The target is the chromo domain-containing protein of Corchorus olitorius.

Target sequence: MSRSKATRTAISMKLPSQRRVEEILADRTSIVRRKPTHEYLVKWQGLGSEEVSWERALDLQAFQQKIEEFIATKSTRSSTV

Starting nanobody, numbered sequentially along the chain: QVQLQESGGGLVQAGGSLRLSCAGSGRTSSIDYMAWFRQAPGKEREFVSSITVEDGSTVYRDSVKGRFTIARDNAANAVYLQMNSLKPEDTAVYYCAASLRFERGFYWGQGTQVTVSS

Predicted complex (target, then binder):
């Protein structure tokens, strides 16, 4: 019985540097220790959607095309107004 | 330490609409991202839509753009998914997910069934 599925799984230790990004799903900006840090939510190729993780933009420079695809598809707001 | 509860699923004919709701409880003040995923029988759970709390940015899976709308209730730490023009391929268990500020992982609800008949 699991009360939470938010996991800090160790399986990601070597995978981000060797796995390809399948898709960027979201972004956020954290202000930690006086500095904005931009992060992207990554769906990893070959892993299930439960293995999505927030990764720093600095760690994703090799996947700029995926980031640009995400930016191009990003809606700014709900259109219900 | 966040609990998520989905509701609003059901049976609907193709072309119909449903609105899913997800309410959070527990340490909800740290939530900075909420999303909907779905899983059809025998398939991998897949991303549907998300909303970022900070600026209200939304993202949609391509196959649902123009048909589904995600929105967040400011006061309730709740998220909704308005699903219009439903197709049989949208049949799945829909899961609400949330991440907390400074955590890399996610909290998941137990899911709500959506069945779209042709």
């Amino acid at each position: 019985m699991s009360r939470s599925k938010a996991t800090r799984t160790a399986i990601s230790m070597k995978l981000p540097s060797q796995r390809r990004v399948e898709e960027i799903l979201a972004d956020r900006t954290s202000i930690v220790r006086r500095k904005p840090t931009h992060e992207y939510l990554v769906k990893w190729q070959g892993l299930g959607s439960e293995e999505v993780s927030w990764e720093r933009a600095l760690d994703l420079q090799a996947f700029q095309q995926k980031i640009e695809e995400f930016i191009a598809t990003k809606s700014t707001r709900s259109s219900t107004v | 330490q966040v609990q998520l509860q989905e509701s609003g699923g059901g049976l609907v004919q193709a072309g119909g609409s449903l609105r899913l709701s997800c309410a959070g409880s527990g340490r909800t003040s740290s939530i900075d991202y909420m999303a909907w995923f779905r899983q059809a029988p025998g398939k991998e759970r897949e991303f549907v839509s998300s909303i970022t709390v900070e600026d209200g940015s939304t993202v949609y899976r391509d196959s649902v753009k123009g048909r589904f709308t995600i929105a967040r209730d400011n006061a309730a730490n709740a998220v909704y998914l308005q699903m219009n023009s439903l197709k049989p391929e949208d049949t799945a268990v829909y899961y609400c997910a949330a991440s907390l500020r400074f955590e890399r992982g996610f909290y998941w609800g137990q899911g709500t069934q959506v069945t779209v008949s042709s």

All structures and effects here come from comparing computed models of the interface, and none is measured.

The first variant swaps Glu54Tyr in the binder's CDR2, and predicted affinity is about the same. The starting design has no reliably modelled position on the target, and trading an acid for an aromatic ring does not give it one. The starting design remains the current lead.

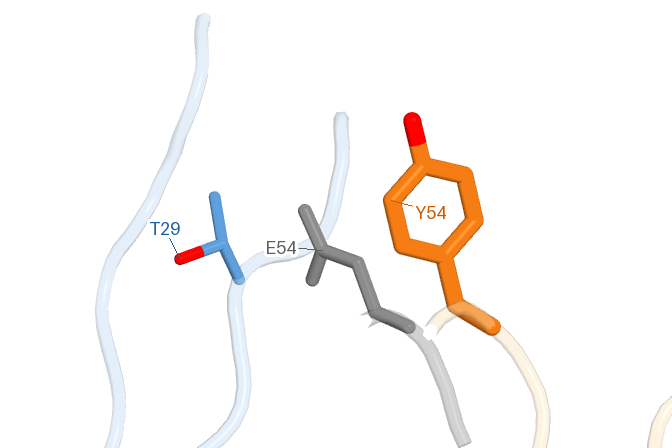
Glu54Tyr near target Thr29, with the old side chain in gray, the new one in orange and the target in blue. Each close-up shows one of several predicted models, with close polar atoms joined by dashes; the description keeps to bonds found in a majority of the models.

Gly56Glu, also in CDR2, is computed to be neutral. It adds a charged side chain where there was none, but the binder's placement stays uncertain, so there are no contacts to compare. The swap is not kept.

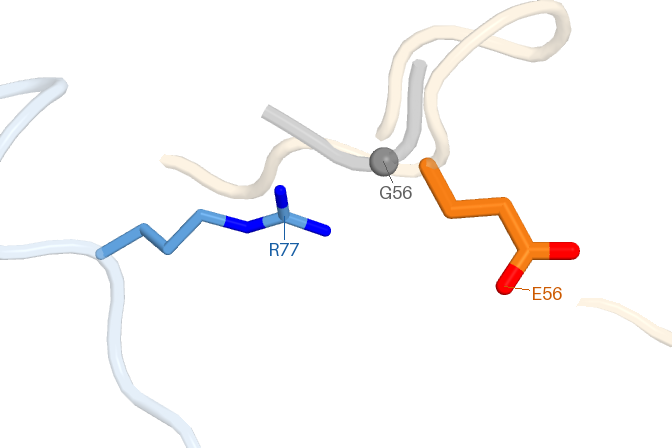
Gly56Glu, shown with target Arg77.

Ser50Phe and Ser57Thr in CDR2 come together with Phe102Leu in CDR3, and predicted affinity is lower. The variant adds bulk to one loop and removes a ring from the other. Neither it nor the current lead docks convincingly, so the loss cannot be traced to a contact or to any one swap.

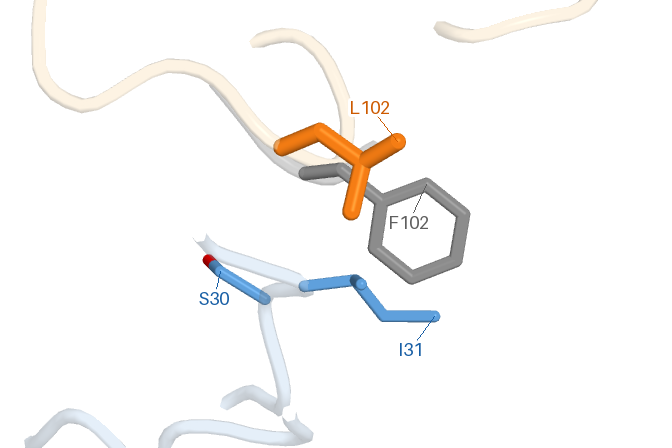
Phe102Leu near target Ser30 and Ile31, with the old binder laid onto the new pose.

Tyr33Phe in CDR1 is computed to be strongly favorable. The binder now takes up a well-defined position, with its Phe33 resting against target Ala26, Leu41 and Trp54, a hydrophobic patch on the target's strands. The swap removes only a hydroxyl, which suggests that this patch welcomes a ring but would bury the polar group without a good hydrogen-bond partner. This variant becomes the current lead.

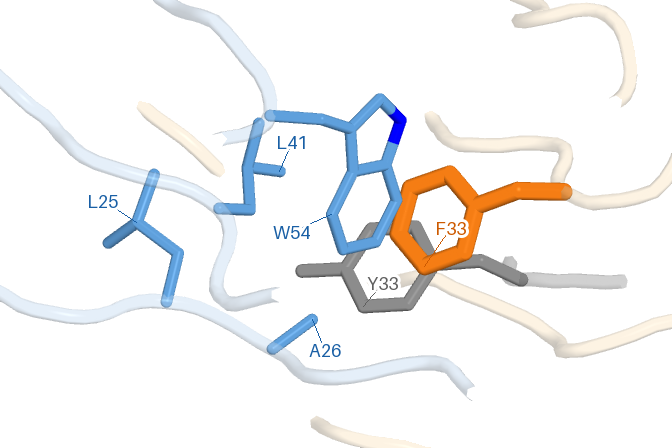
Tyr33Phe among target Leu25, Ala26, Leu41 and Trp54.

With Ser99Asp in CDR3, predicted affinity is much lower. In the current lead, binder Ser99 hydrogen-bonds to target Arg28 and Trp54; with aspartate, the complex is no longer modelled reliably. An acid might seem a natural partner for the arginine, but it is larger than serine and costlier to strip of water, and the site probably cannot accommodate it.

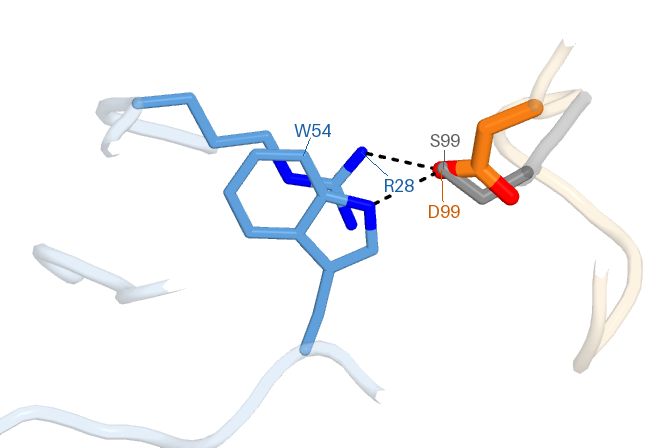
Ser99Asp beside target Arg28 and Trp54.

The CDR3 swap Arg104Lys leaves predicted affinity essentially unchanged. Either residue forms a salt bridge with target Glu55 and a main-chain hydrogen bond with the backbone of target Trp54. Lysine preserves the positive charge and much of the reach, which appears to be enough. The current lead keeps its arginine.

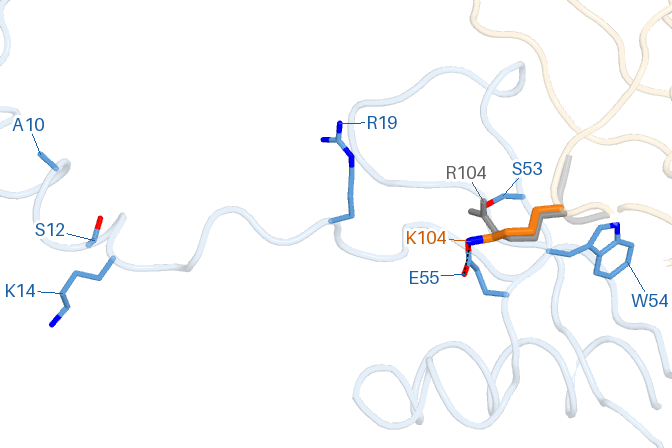
Arg104Lys with nearby target residues, including Ser53, Trp54 and Glu55.

A variant combining Phe33Leu in CDR1 with Ser99Tyr and Arg104Gln in CDR3 is computed to be strongly unfavorable. It takes the ring off the hydrophobic patch, puts a bulky residue where serine bonded to target Arg28 and Trp54, and removes the charge that paired with target Glu55. No dependable docking remains, and any of the three swaps could be responsible.

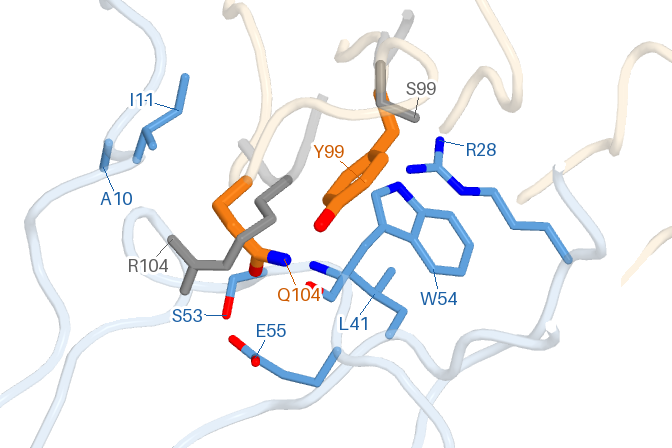
Arg104Gln and Ser99Tyr laid onto the earlier design's pose, near target Arg28, Leu41, Trp54 and Glu55.

Ser99Thr gives much lower predicted affinity. Threonine still hydrogen-bonds to target Trp54 and also presses against it, but the bond to target Arg28 is gone. Elsewhere, binder Asp32 loses its packing against target Arg28, as does binder Phe106 against target Trp54. That a single added methyl group disturbs so much suggests there is very little room around binder position 99.

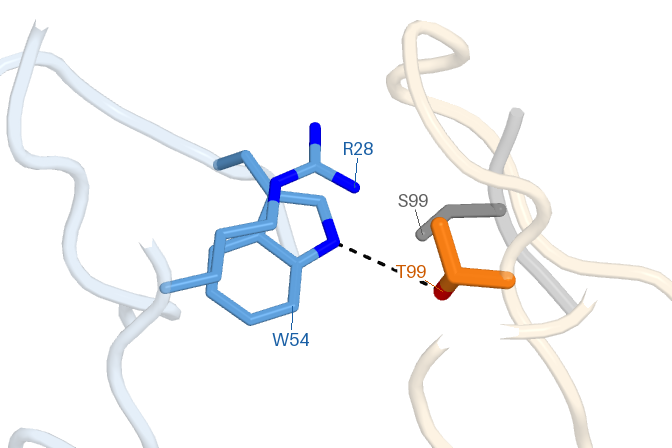
Ser99Thr next to target Arg28 and Trp54.

Arg101Ser, Arg104Gln and Gly105Ala, all in CDR3, are together computed to be unfavorable. Binder positions 101 and 105 have no consistent contact with the target before or after. Binder Gln104 hydrogen-bonds to target Glu39 and lies against target Trp54, but the arginine's salt bridge and backbone pairing are lost, and the binder shifts. Those losses are a plausible cause, although the other swaps may also reshape the loop.

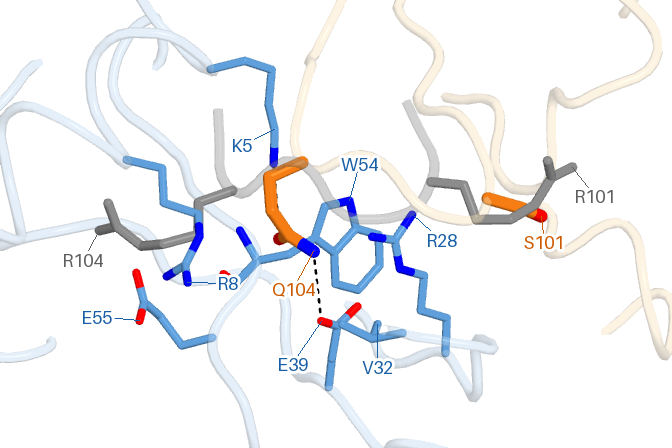
Arg104Gln and Arg101Ser, with target residues including Arg28, Glu39, Trp54 and Glu55.

Predicted affinity is lower with Leu100Asp in CDR3. The backbone hydrogen bond between this position and target Arg28 survives, but the binder moves. Its Asp32 no longer nestles against target Arg28, its framework Lys65 leaves target Arg77, and its Arg104 loses the backbone pairing with target Trp54. The charged side chain may alter how the loop sits, spreading the effect across the interface.

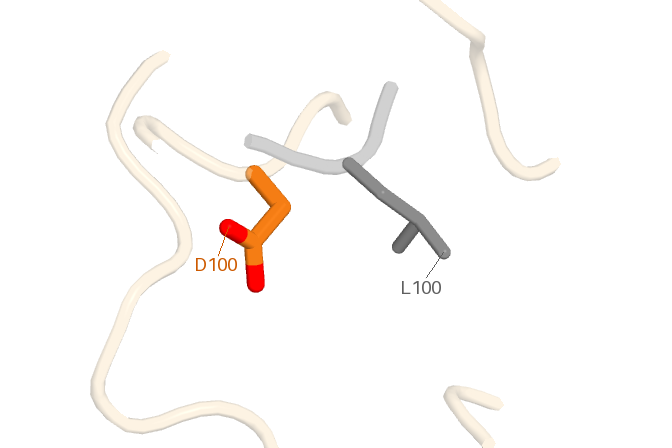
Leu100Asp, with no target residue close enough to be drawn.

Phe33Gly in CDR1 is computed to be highly unfavorable. Glycine leaves no side chain to cover target Ala26, Leu41 and Trp54, and the binder's position becomes uncertain again. The earlier gain therefore seems to depend on having a nonpolar group filling this patch, as well as on shedding the tyrosine hydroxyl.

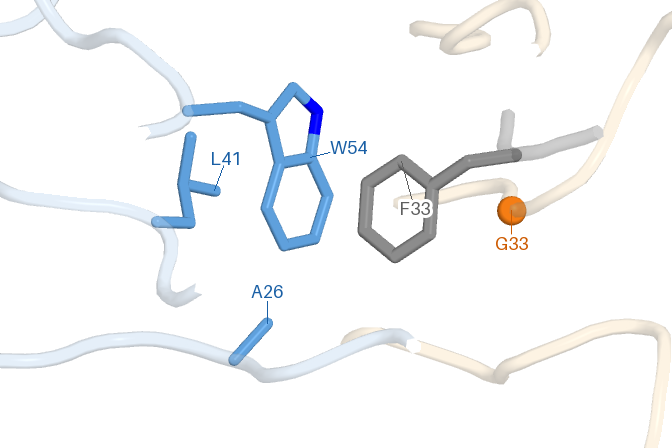
Phe33Gly facing target Ala26, Leu41 and Trp54.

With Thr52Val in CDR2, predicted affinity is higher. Both side chains only graze target Asp27, so the contacts do not explain the gain. Valine has nearly the shape of threonine with a methyl in place of the hydroxyl, and it may be easier to shield from water here. The variant becomes the current lead, carrying Tyr33Phe and Thr52Val.

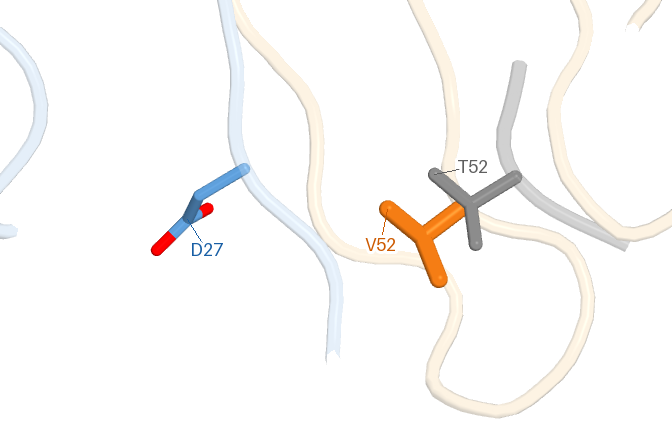
Thr52Val beside target Asp27.

Ser50Trp in CDR2 makes predicted affinity far lower. The serine sits just within reach of target Ala26, whereas the tryptophan variant finds no trustworthy placement. A light contact need not mean spare room, and the large indole ring probably keeps the binder from settling against this target strand.

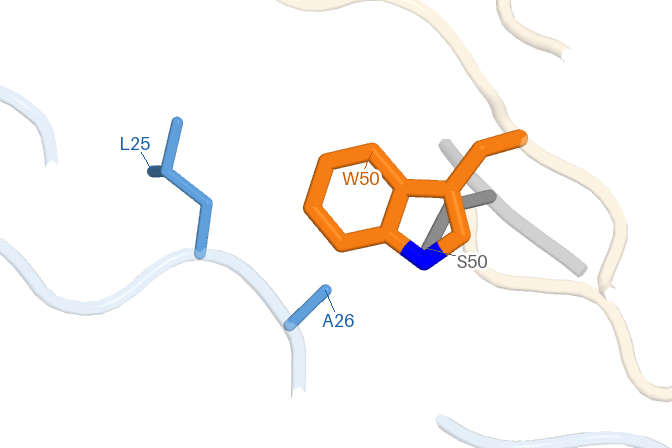
Ser50Trp near target Leu25 and Ala26.

The CDR3 swap Ser99Arg is computed to be strongly unfavorable. The serine's hydrogen bonds to target Arg28 and Trp54 give way to a poorly defined complex. Repulsion from target Arg28 may contribute, but acidic, neutral and basic replacements all fare badly here, so excess size is the simpler inference.

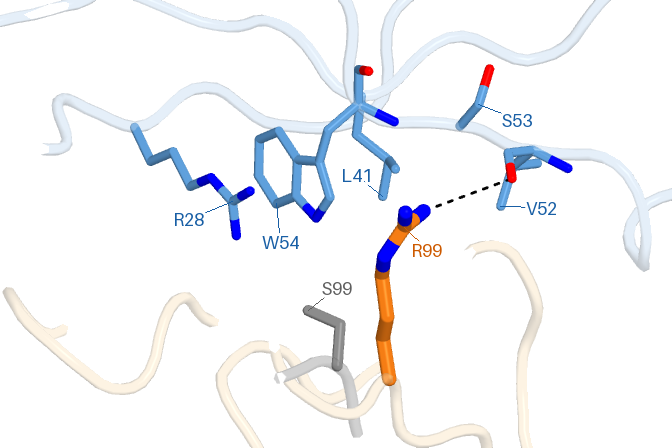
Ser99Arg among target Arg28, Leu41, Val52, Ser53 and Trp54.

When Ser99Asn, Arg104Tyr and Tyr107Ser are combined in CDR3, predicted affinity is much lower. Binder Tyr107 has no lasting target contact in the current lead, while the other two positions hold target Arg28, Trp54 and Glu55. The variant cannot be placed with confidence. Crowding at binder position 99 and the loss of charge at 104 both fit, but their effects cannot be separated.

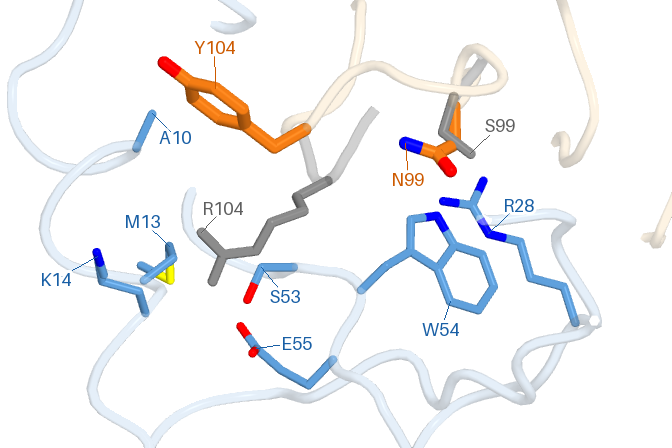
Arg104Tyr and Ser99Asn laid onto the earlier design's pose, near target Arg28, Ser53, Trp54 and Glu55.

Ser57Asp in CDR2, together with Phe102Gly and Phe106Leu in CDR3, is computed to be favorable. Where serine made no regular contact, binder Asp57 forms a salt bridge with target Lys74, though it also approaches the like charge of target Asp27. Binder position 102 trades packing against target Ile31 for a backbone hydrogen bond with target Ser30. Binder Leu106 still meets target Val52 but gives up the phenylalanine's contacts with target Leu41 and Trp54.

Nearby, binder Ser99 now leans on target Trp54 and loses its hydrogen bond to target Arg28, so that bond appears dispensable. The smaller CDR3 side chains may let the loop fit better, but this variant alone cannot assign the credit. All three swaps are carried into the current lead.

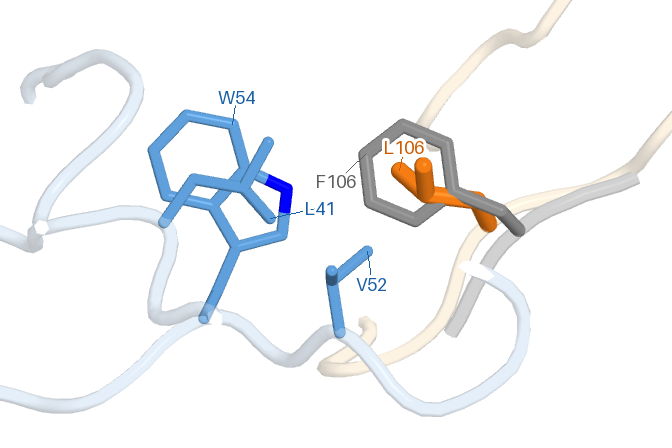
Phe106Leu with target Leu41, Val52 and Trp54.

Leu100Pro in CDR3 makes no appreciable difference to predicted affinity. The backbone hydrogen bond with target Arg28 persists. Since proline is tolerated and aspartate was not in an earlier lead, the position may care more about staying nonpolar than about leucine's exact shape. Leucine is retained.

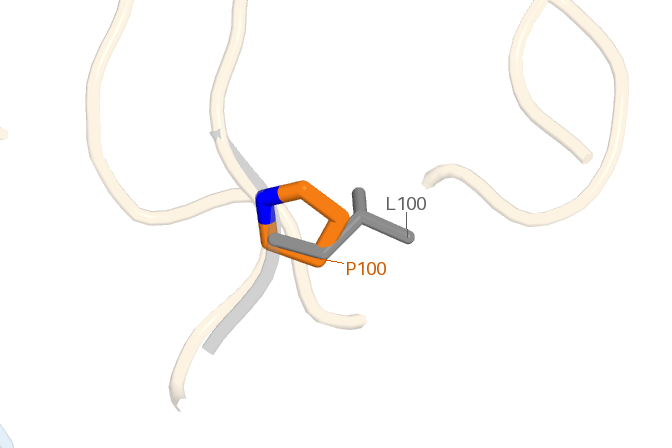
Leu100Pro, with the old binder laid onto the new pose and no target residue near enough to be drawn.

Asp57Ser restores the original CDR2 residue and is computed to be neutral. The salt bridge with target Lys74 fades to a glancing contact, and the like-charge encounter with target Asp27 also goes, so the two effects may cancel. This points to Phe102Gly, Phe106Leu or both as the source of the earlier gain. The current lead keeps Asp57.

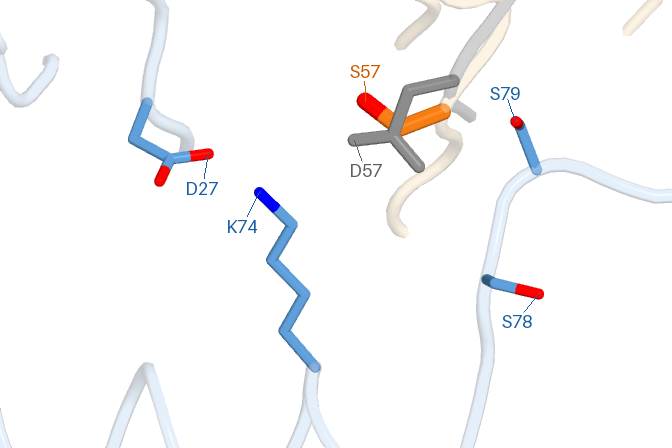
Asp57Ser near target Asp27, Lys74, Ser78 and Ser79.

With Val53Ile and Asp57Ser in CDR2 plus Gly105Asn in CDR3, predicted affinity stays about level. Binder position 53 makes no stable contact with either side chain, position 57 again sheds both an attraction and a repulsion, and binder Asn105 only brushes target Val52 and Ser53. These positions seem peripheral, and none of the swaps is kept.

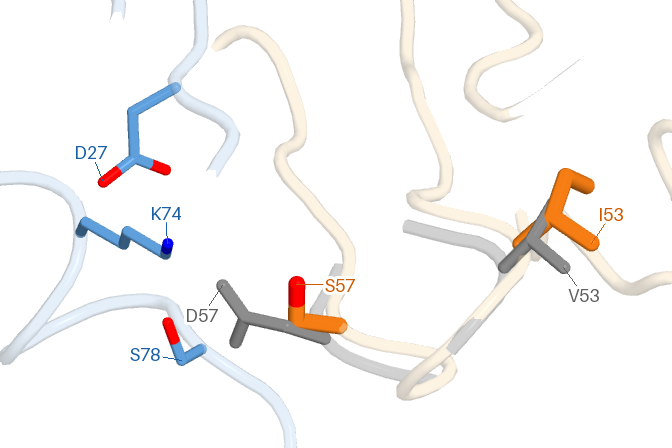
Asp57Ser and Val53Ile, shown with target Asp27, Lys74 and Ser78.

The best design overall is the current lead, carrying Tyr33Phe, Thr52Val, Ser57Asp, Phe102Gly and Phe106Leu. Its predicted affinity is much higher than that of the starting design, and its interface is modelled with confidence.

Final sequence: QVQLQESGGGLVQAGGSLRLSCAGSGRTSSIDFMAWFRQAPGKEREFVSSIVVEDGDTVYRDSVKGRFTIARDNAANAVYLQMNSLKPEDTAVYYCAASLRGERGLYWGQGTQVTVSS

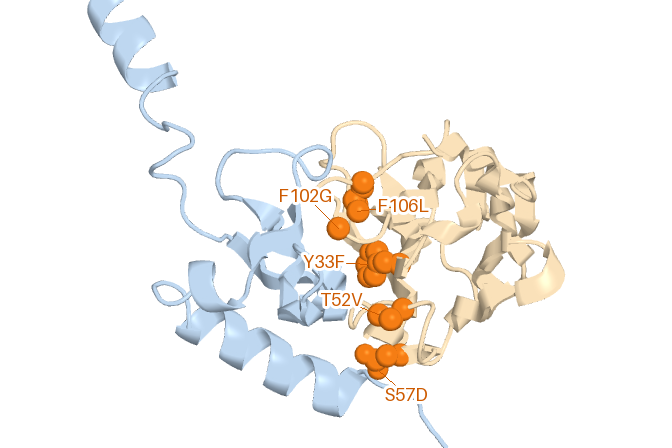
The whole final complex, with the target in pale blue, the binder in pale orange and the side chains that differ from the start as orange spheres.

The predictions favor a binder that covers the target's hydrophobic strand patch of Ala26, Leu41 and Trp54 with a nonpolar ring. Phenylalanine at binder position 33 does this, and both tyrosine and glycine fare far worse. Binder position 99 is best left as serine, small enough to sit against target Trp54 while hydrogen-bonding to it. At binder position 104, arginine or lysine supplies a positive charge for target Glu55 while the main chain pairs with target Trp54.

Around this core, the predictions favor valine over threonine at binder position 52, a nonpolar residue at 100, and glycine at 102 with leucine at 106, a pair tested only together. The salt bridge at binder position 57 appears optional. Further modelled support comes from residues that no variant changes: binder Asp32 pairs with target Arg28, binder Val59 lies against the target helix at Phe70, Lys74 and Arg77, and the binder's framework sets Phe37 and Phe47 on target Leu25, while its Glu44 and Arg45 form salt bridges with target Lys43 and Glu50, respectively.

The predictions argue against enlarging binder Ser99, even by a methyl group, and against tryptophan at binder position 50 or aspartate at 100. They also disfavor every variant that removes the positive charge at binder position 104, although that change is never tested alone.